Side-chain replacements in a nanobody against a phosphoesterase

The target is a phosphoesterase from a Deltaproteobacteria bacterium. Its site spans strands and loops, with hydrophobic side chains lying among charged ones.

Target sequence: MTSLRVGVLADTHGLLGDDTLAALAGSDAILHAGDIGDEALLDELRRIAPVVAVVGNGDPELTDRYPWEQRVELGGARILLCHWYDNFGKIHPSVARELADWQPHALVYGHTHEVVNERSEGCLRFNPGYAGPAAPGRRRSVGRLTVQGPAIEGEILWLDPEPASRPGGLNANGP

Starting nanobody: QVQLQESGGGLVQPGGSLRLSCAASGTTSSIKVGGWYRQAPGKERELVASINSDGRTNYAESVEGRFTISRDNVKNTLYLQMNSLKPEDTAMYYCRDLAYNSWGQGTQVTVSS

Co-folded model of the target and the binder:
């Protein structure tokens, strides 16, 4: 019984690196959970697999072409895709309503730039983290969902190495 | 739970055209996210064309401008119009419905003079 591999990314903010593309290689489908930045990067992702995307607050020019939320059915599973679900403790009411009404097997979102891969009440809560331009204090990542519906398992794929325990001067990262 | 049946393959001369069809049965839903894939002997299966629920399409660079994917939601059928065929287009062509992760059995396209 063959599972479906779903690449997941968010918060690209206009940048799509070669390491990001390499991490998503072999995906059967790709979900972009918003803050795309530059619509052209979706064309690059489509070279790998079919892409479903939603907008985030950083995508004002895309709101007439992409939805804020999308119900996605992949591999026998129901996946709710959005950007804003958790705004630092404040849950978006529209998404909460969709969770109750549609009862997805997974909720995929972005916005916070923090990875989440946890199950709550039978629903996988999955945030692939931040895949945008390099910045101090930001560790980049994408995600992978393995779907054999209704079962969904998530994995975080880090693009940057784990930070050194003692950040410092010029030779601190040298052992 | 969904069954896919491809048709329309065959032998064609370079520069010719073929139209592949993929009929879906076993559900009342149309193919919402799907595509055409191909596999030549000794090569990995590759995505040729895809179509999303909102109708957006995308194409492999090697076929862009020559192939057109389309969908008929009334007939539950996915199509691939292949024009200006080249010998390198020779392959087994498969239809896929990503919502159910279902594949057809394939239809052979052979481009040879």
């Amino acid at each position: 019984m063959t599972s479906l591999r779903v690449g997941v990314l968010a918060d690209t903010h206009g940048l799509l690196g070669d390491d990001t593309l390499a991490a998503l290689a072999g995906s059967d489908a790709i979900l972009h959970a918003g803050d795309i930045g530059d619509e052209a990067l979706l064309d690059e992702l489509r070279r790998i697999a079919p892409v479903v995307a939603v907008v985030g607050n950083g995508d004002p020019e895309l709101t007439d072409r992409y939805p804020w939320e999308q119900r996605v059915e992949l591999g026998g599973a129901r996946i709710l895709l959005c950007h804003w679900y958790d705004n630092f403790g404040k849950i978006h009411p529209s998404v909460a309503r969709e969770l109750a009404d549609w009862q997805p097997h997974a909720l995929v979102y972005g916005h916070t730039h923090e990875v989440v891969n946890e199950r709550s009440e039978g629903c996988l809560r999955f945030n692939p983290g931040y895949a945008g331009p390099a910045a101090p204090g930001r560790r980049r990542s994408v995600g992978r969902l393995t779907v054999q519906g209704p079962a969904i398992e998530g994995e975080i794929l880090w693009l940057d190495p784990e930070p050194a325990s003692r950040p410092g001067g010029l030779n601190a990262n040298g052992p | 739970q969904v069954q896919l049946q491809e048709s329309g393959g065959g032998l064609v001369q370079p520069g010719g055209s073929l139209r592949l069809s993929c009929a879906a049965s076993g559900t009342t839903s149309s193919i919402k996210v799907g595509g055409w894939y191909r596999q030549a002997p000794g090569k990995e299966r590759e995505l040729v064309a895809s179509i999303n629920s909102d109708g957006r399409t995308n194409y492999a660079e090697s076929v862009e401008g020559r192939f057109t994917i389309s969908r008929d939601n009334v007939k539950n059928t996915l199509y691939l119009q292949m024009n200006s065929l080249k010998p390198e287009d020779t392959a087994m062509y498969y239809c896929r419905d990503l919502a159910y992760n279902s594949w057809g059995q394939g239809t052979q396209v052979t481009v040879s003079s």

All structures and binding outcomes here are computed, not measured. Numbering runs sequentially along each chain, without an antibody scheme. Each design is compared with the working design, the best so far, which is initially the starting nanobody.

We begin with N58D+N101L. The binder's Asn58, in CDR2, lies against target Arg46 and hydrogen-bonds to its backbone; its Asn101, in CDR3, bonds to the backbone of target Thr2 and touches target Leu4. The prediction is a regression from the working design. Asp58 gains a salt bridge to target Arg46 and Leu101 packs more widely, but this apparently cannot repay the lost backbone bonds.

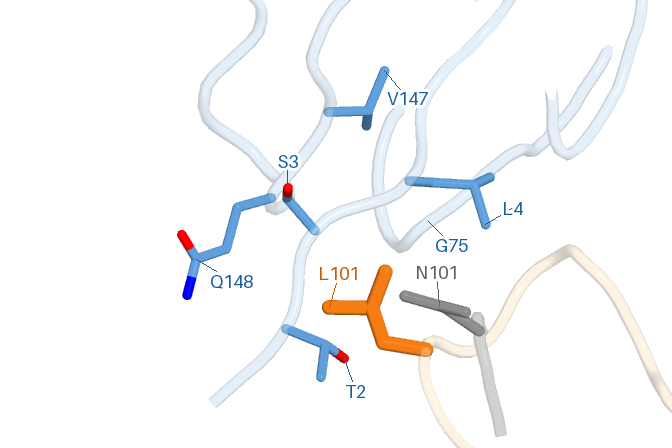
N101L near target Thr2, Ser3 and Leu4, with the old side chain gray, the new one orange and target residues blue. Each close-up shows one of several predicted models, with close polar atoms joined by dashes; some don't hold up in repeat predictions, and the text doesn't count them.

The binder is altered by N58Y+L98Q, replacing Asn58 along with CDR3's Leu98, which rests on target Pro50 and shares a backbone hydrogen bond with target Gly75. Its predicted grip is greatly loosened. No reliable pose emerges, so contacts cannot explain the loss.

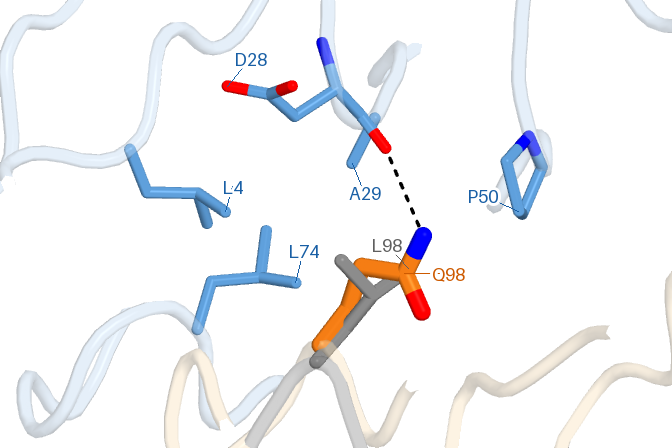
L98Q beside target Leu4, Asp28 and Pro50.

In R56Q+A99G, CDR2's Arg56 starts near the like charge of target Arg46, contacting target Tyr66 and the Arg65 backbone. CDR3's Ala99 touches target Glu73 and pairs with the backbone of target Gly75 and Gly76. Predicted binding afterwards is about unchanged. Gln56 hydrogen-bonds to target Arg46 and Tyr66 while Gly99 keeps the pairing, suggesting an even trade.

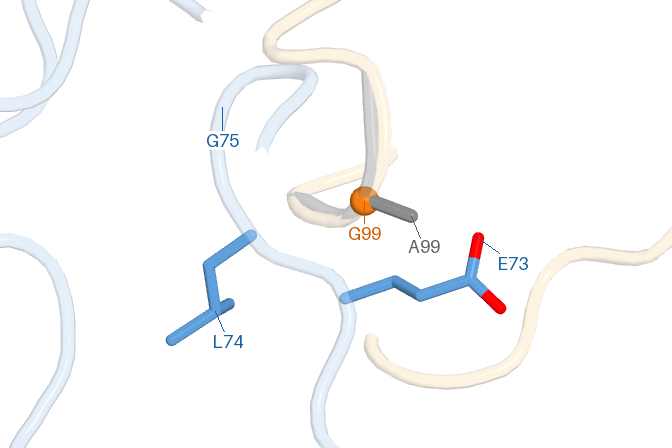
A99G beside target Glu73, Leu74 and Gly75.

R96L+L98A replaces CDR3's Arg96, salt-bridged to target Asp28, and the leucine resting on target Pro50. This registers as a large predicted regression. The binder cannot be placed with confidence; losing the charge pair, the hydrophobic bulk or both may be responsible.

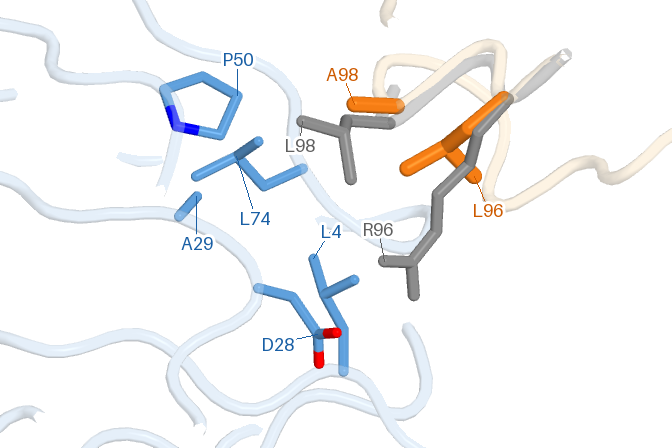
R96L+L98A laid onto the earlier design's pose, near target Leu4, Asp28 and Pro50.

N52V alters a CDR2 asparagine that hydrogen-bonds to the backbone of target Val51. The modelled grip is greatly tightened, and this becomes the working design. The new valine only grazes target Pro50, Val51 and Val52. A nonpolar group may suit that hydrophobic patch better than an amide, though such light contact hardly explains so large a gain.

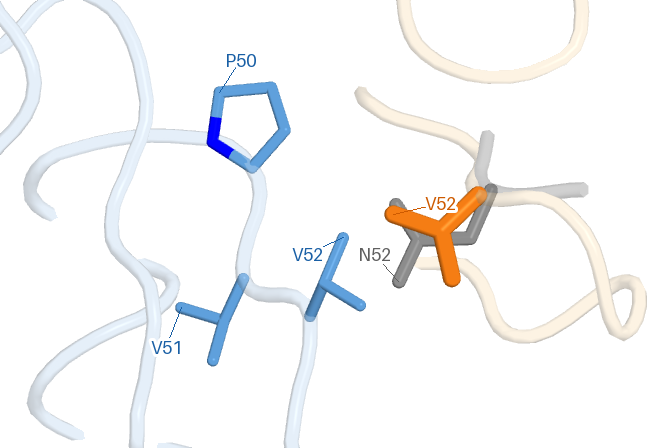
N52V beside target Pro50, Val51 and Val52.

R56T+A99N replaces the arginine lying by target Arg46, Arg65 and Tyr66, and the alanine on target Glu73. Computed binding stays about the same. Thr56 merely brushes target Arg46, Asn99 preserves alanine's contacts, and binder Val52 settles onto target Pro50. Relief from charge repulsion may offset the arginine's lost contacts.

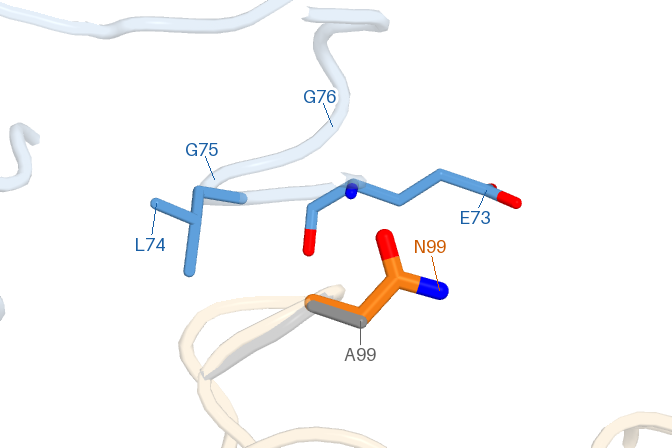
A99N beside target Glu73 through Gly76.

Y59L+Y100R changes CDR2's Tyr59, which has no lasting target contact, and CDR3's Tyr100, which skims target Gly75. The prediction is essentially no change from the working design. The new residues are equally detached, probably because both positions are peripheral.

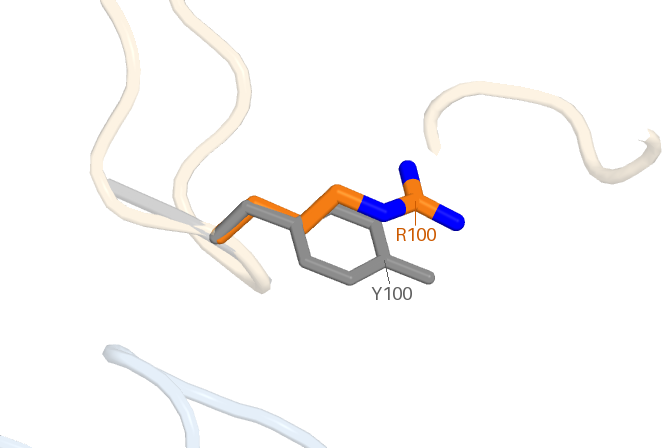
Y100R, with no target residue close enough to draw.

With A99Y, an aromatic ring replaces the methyl group against target Glu73. The binder's expected grip is loosened. Yet Tyr99 keeps the backbone pairing and adds packing on target Leu74 and Gly76, while binder Lys32 gains a salt bridge to target Glu73. The contacts do not explain the decline; the ring may be awkwardly large for this loop.

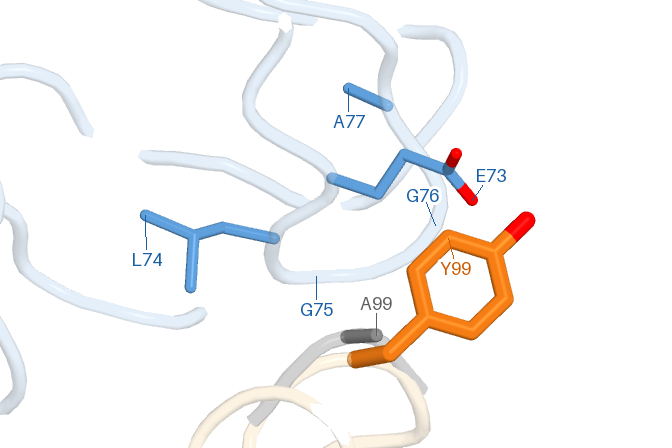
A99Y beside target Glu73 through Ala77.

V33I+G34K changes CDR1, where Val33 lightly touches target Pro50, Val52 and Leu74, and Gly34 just reaches the same proline. Predicted binding is reduced. Ile33 packs against target Pro50, but Lys34 finds no steady partner, and binder Leu47 and Leu98 lose their packing on target Ala49 and Pro50, respectively. Added bulk or unpaired charge may disturb the fit.

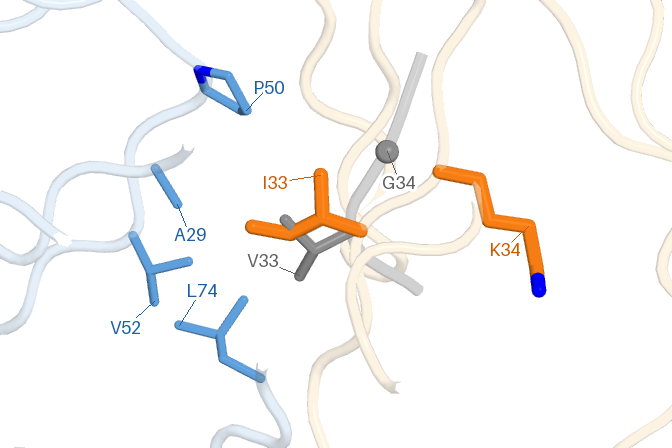
V33I+G34K near target Pro50, Val52 and Leu74.

N58L+A99N replaces the asparagine bonded to target Arg46 and the alanine beside target Glu73. The modelled result is a large regression. Leu58 keeps the packing but loses the backbone bond, while Asn99 retains alanine's contacts. Since A99N is tolerated alongside R56T, suspicion falls on position 58.

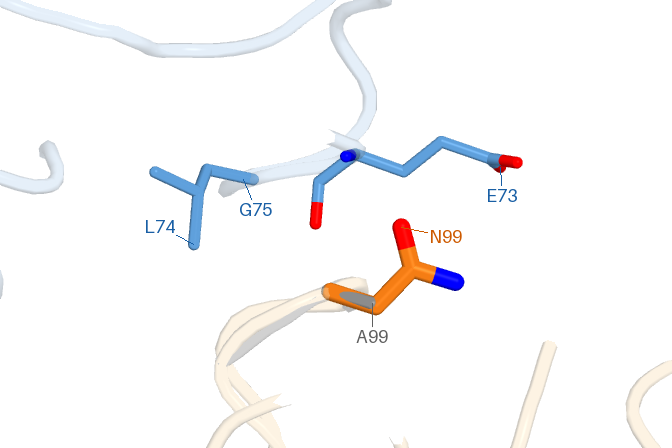
A99N near target Glu73, Leu74 and Gly75.

The binder is next altered by L98F, at a leucine that now nestles against target Leu4, Asp28 and Pro50. Its predicted grip is much looser. Phe98 keeps the backbone bond but loses target Leu4, and framework Leu47 comes away from target Ala49. The space seems to fit a branched side chain better than a flat ring.

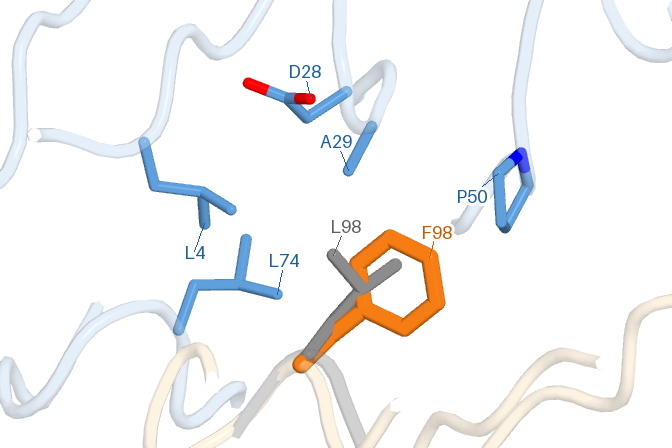
L98F among target Leu4, Asp28 and Pro50.

R96N+N101L replaces the binder's partners for target Asp28 and for target Thr2 and Leu4. Computed binding is sharply reduced. The nanobody takes a different pose, with Asn96 bonding to the backbone of target Glu73 and Leu101 against target Val52 and Gln70. One or both original residues probably help hold CDR3 in place.

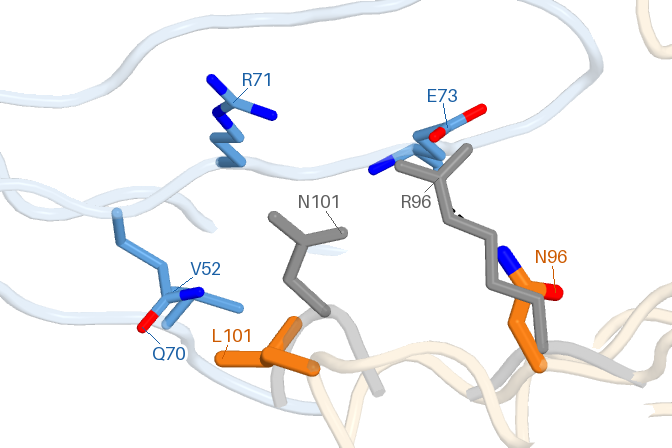
R96N+N101L near target Val52, Gln70 and Glu73, with the old binder laid onto the new pose.

I31F+S53P changes Ile31 in CDR1 and Ser53 in CDR2, neither in steady contact with the target. The prediction is an improvement, and both replacements join the working design. Pro53 lies against target Val52 and Gln70, while Phe31 remains unengaged. Proline may add packing and stiffen its loop, although its contribution is not isolated.

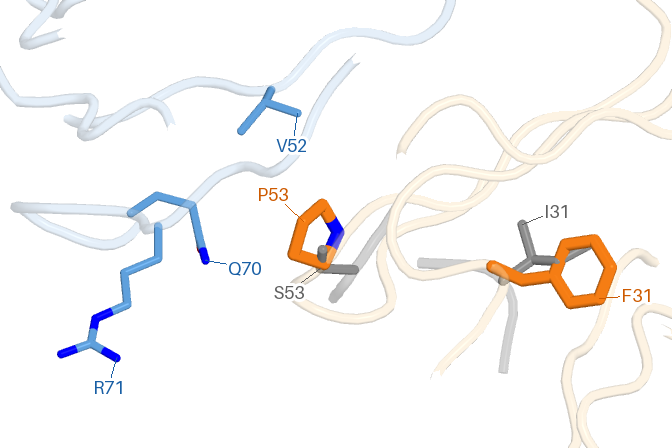
I31F+S53P with target Val52, Gln70 and Arg71.

K32N+A99N alters CDR1's Lys32, currently without a stable partner, and the alanine on target Glu73. The modelled grip is tightened, and both are carried forward. Asn32 contacts target Glu73 and bonds to its backbone, Asn99 adds bonds to the backbone of target Leu74 and Gly76, and binder Asn101 gains one to that of target Ser3. Asn99 lacks these extra bonds in earlier designs, so the two new amides may cooperate.

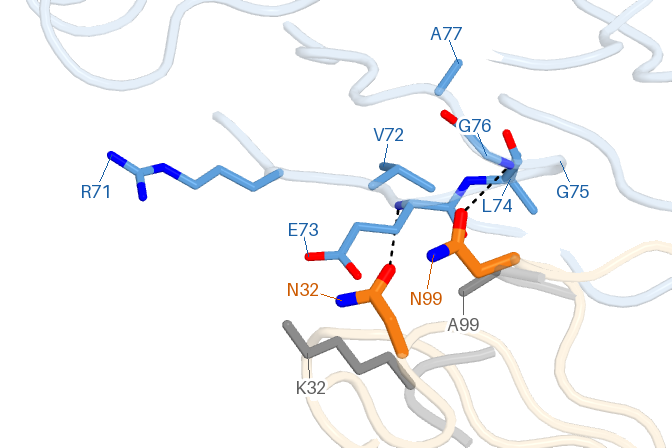
K32N+A99N along target Arg71 through Ala77.

N32D+P53S replaces the asparagine bonded to target Glu73 and the proline on target Val52 and Gln70. Predicted binding is greatly reduced. Asp32 makes no steady contact, Ser53 keeps only target Gln70, and binder Asn99 loses its extra bonds. Repulsion from target Glu73 and reduced packing could both contribute.

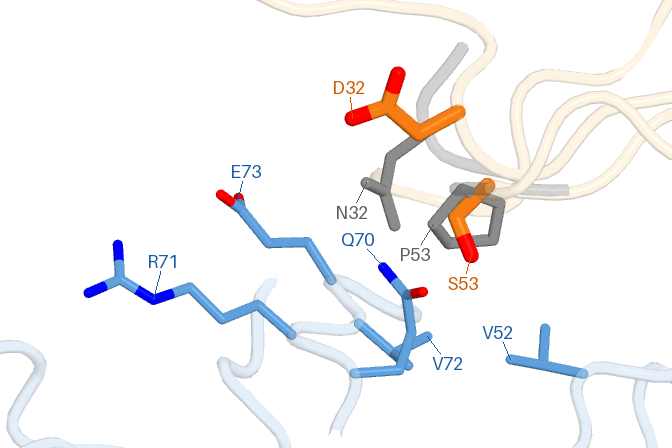
N32D+P53S near target Val52, Gln70 and Glu73.

N32Q+R56T lengthens the amide at target Glu73 and shortens the residue by target Arg65 and Tyr66. The prediction shows no real change, so the working design stands. Gln32 disengages, Thr56 makes only glancing contact, and binder Asn99 and Asn101 lose their added bonds, while Arg96 regains packing on target Asp28. Those added bonds therefore seem dispensable in this combination.

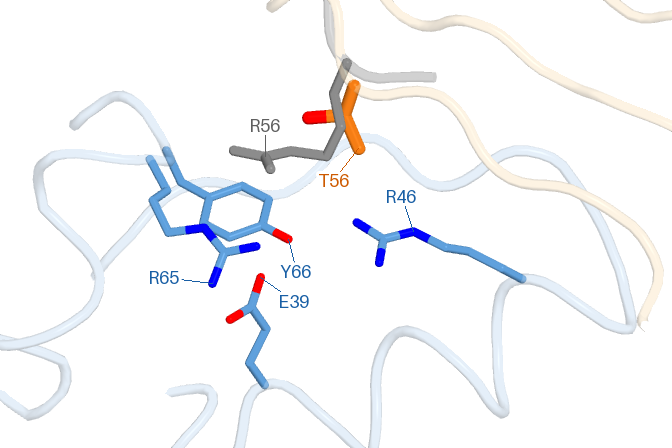
R56T near target Arg46, Arg65 and Tyr66.

The best design overall carries I31F+K32N+N52V+S53P+A99N. It has a confidently modelled interface and is predicted to bind far better than the starting nanobody.

Final sequence: QVQLQESGGGLVQPGGSLRLSCAASGTTSSFNVGGWYRQAPGKERELVASIVPDGRTNYAESVEGRFTISRDNVKNTLYLQMNSLKPEDTAMYYCRDLNYNSWGQGTQVTVSS

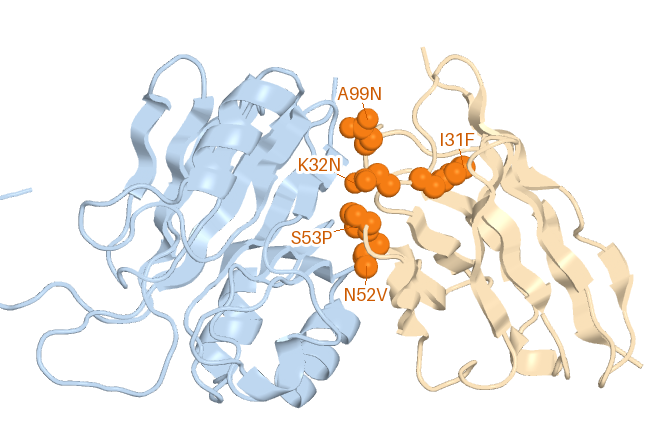
The whole final complex, with the target pale blue, the binder pale orange and side chains that differ from the start as orange spheres.

Against this target, the predictions favor compact nonpolar residues facing its Pro50 to Val52 patch: valine at binder position 52 most clearly, and proline at 53, introduced together with Phe31. They also favor paired asparagines at binder positions 32 and 99, which reach the backbone of target Glu73 to Gly76. Worth retaining are binder Arg96 opposite target Asp28, leucine at 98, and asparagines at 58 and 101, although only position 98 among these is tested alone.

Binder positions 56, 59 and 100 appear tolerant. The predictions discourage phenylalanine at 98 and tyrosine at 99 and, from combined replacements, extra bulk at 33 and 34 or a negative charge at 32, next to target Glu73.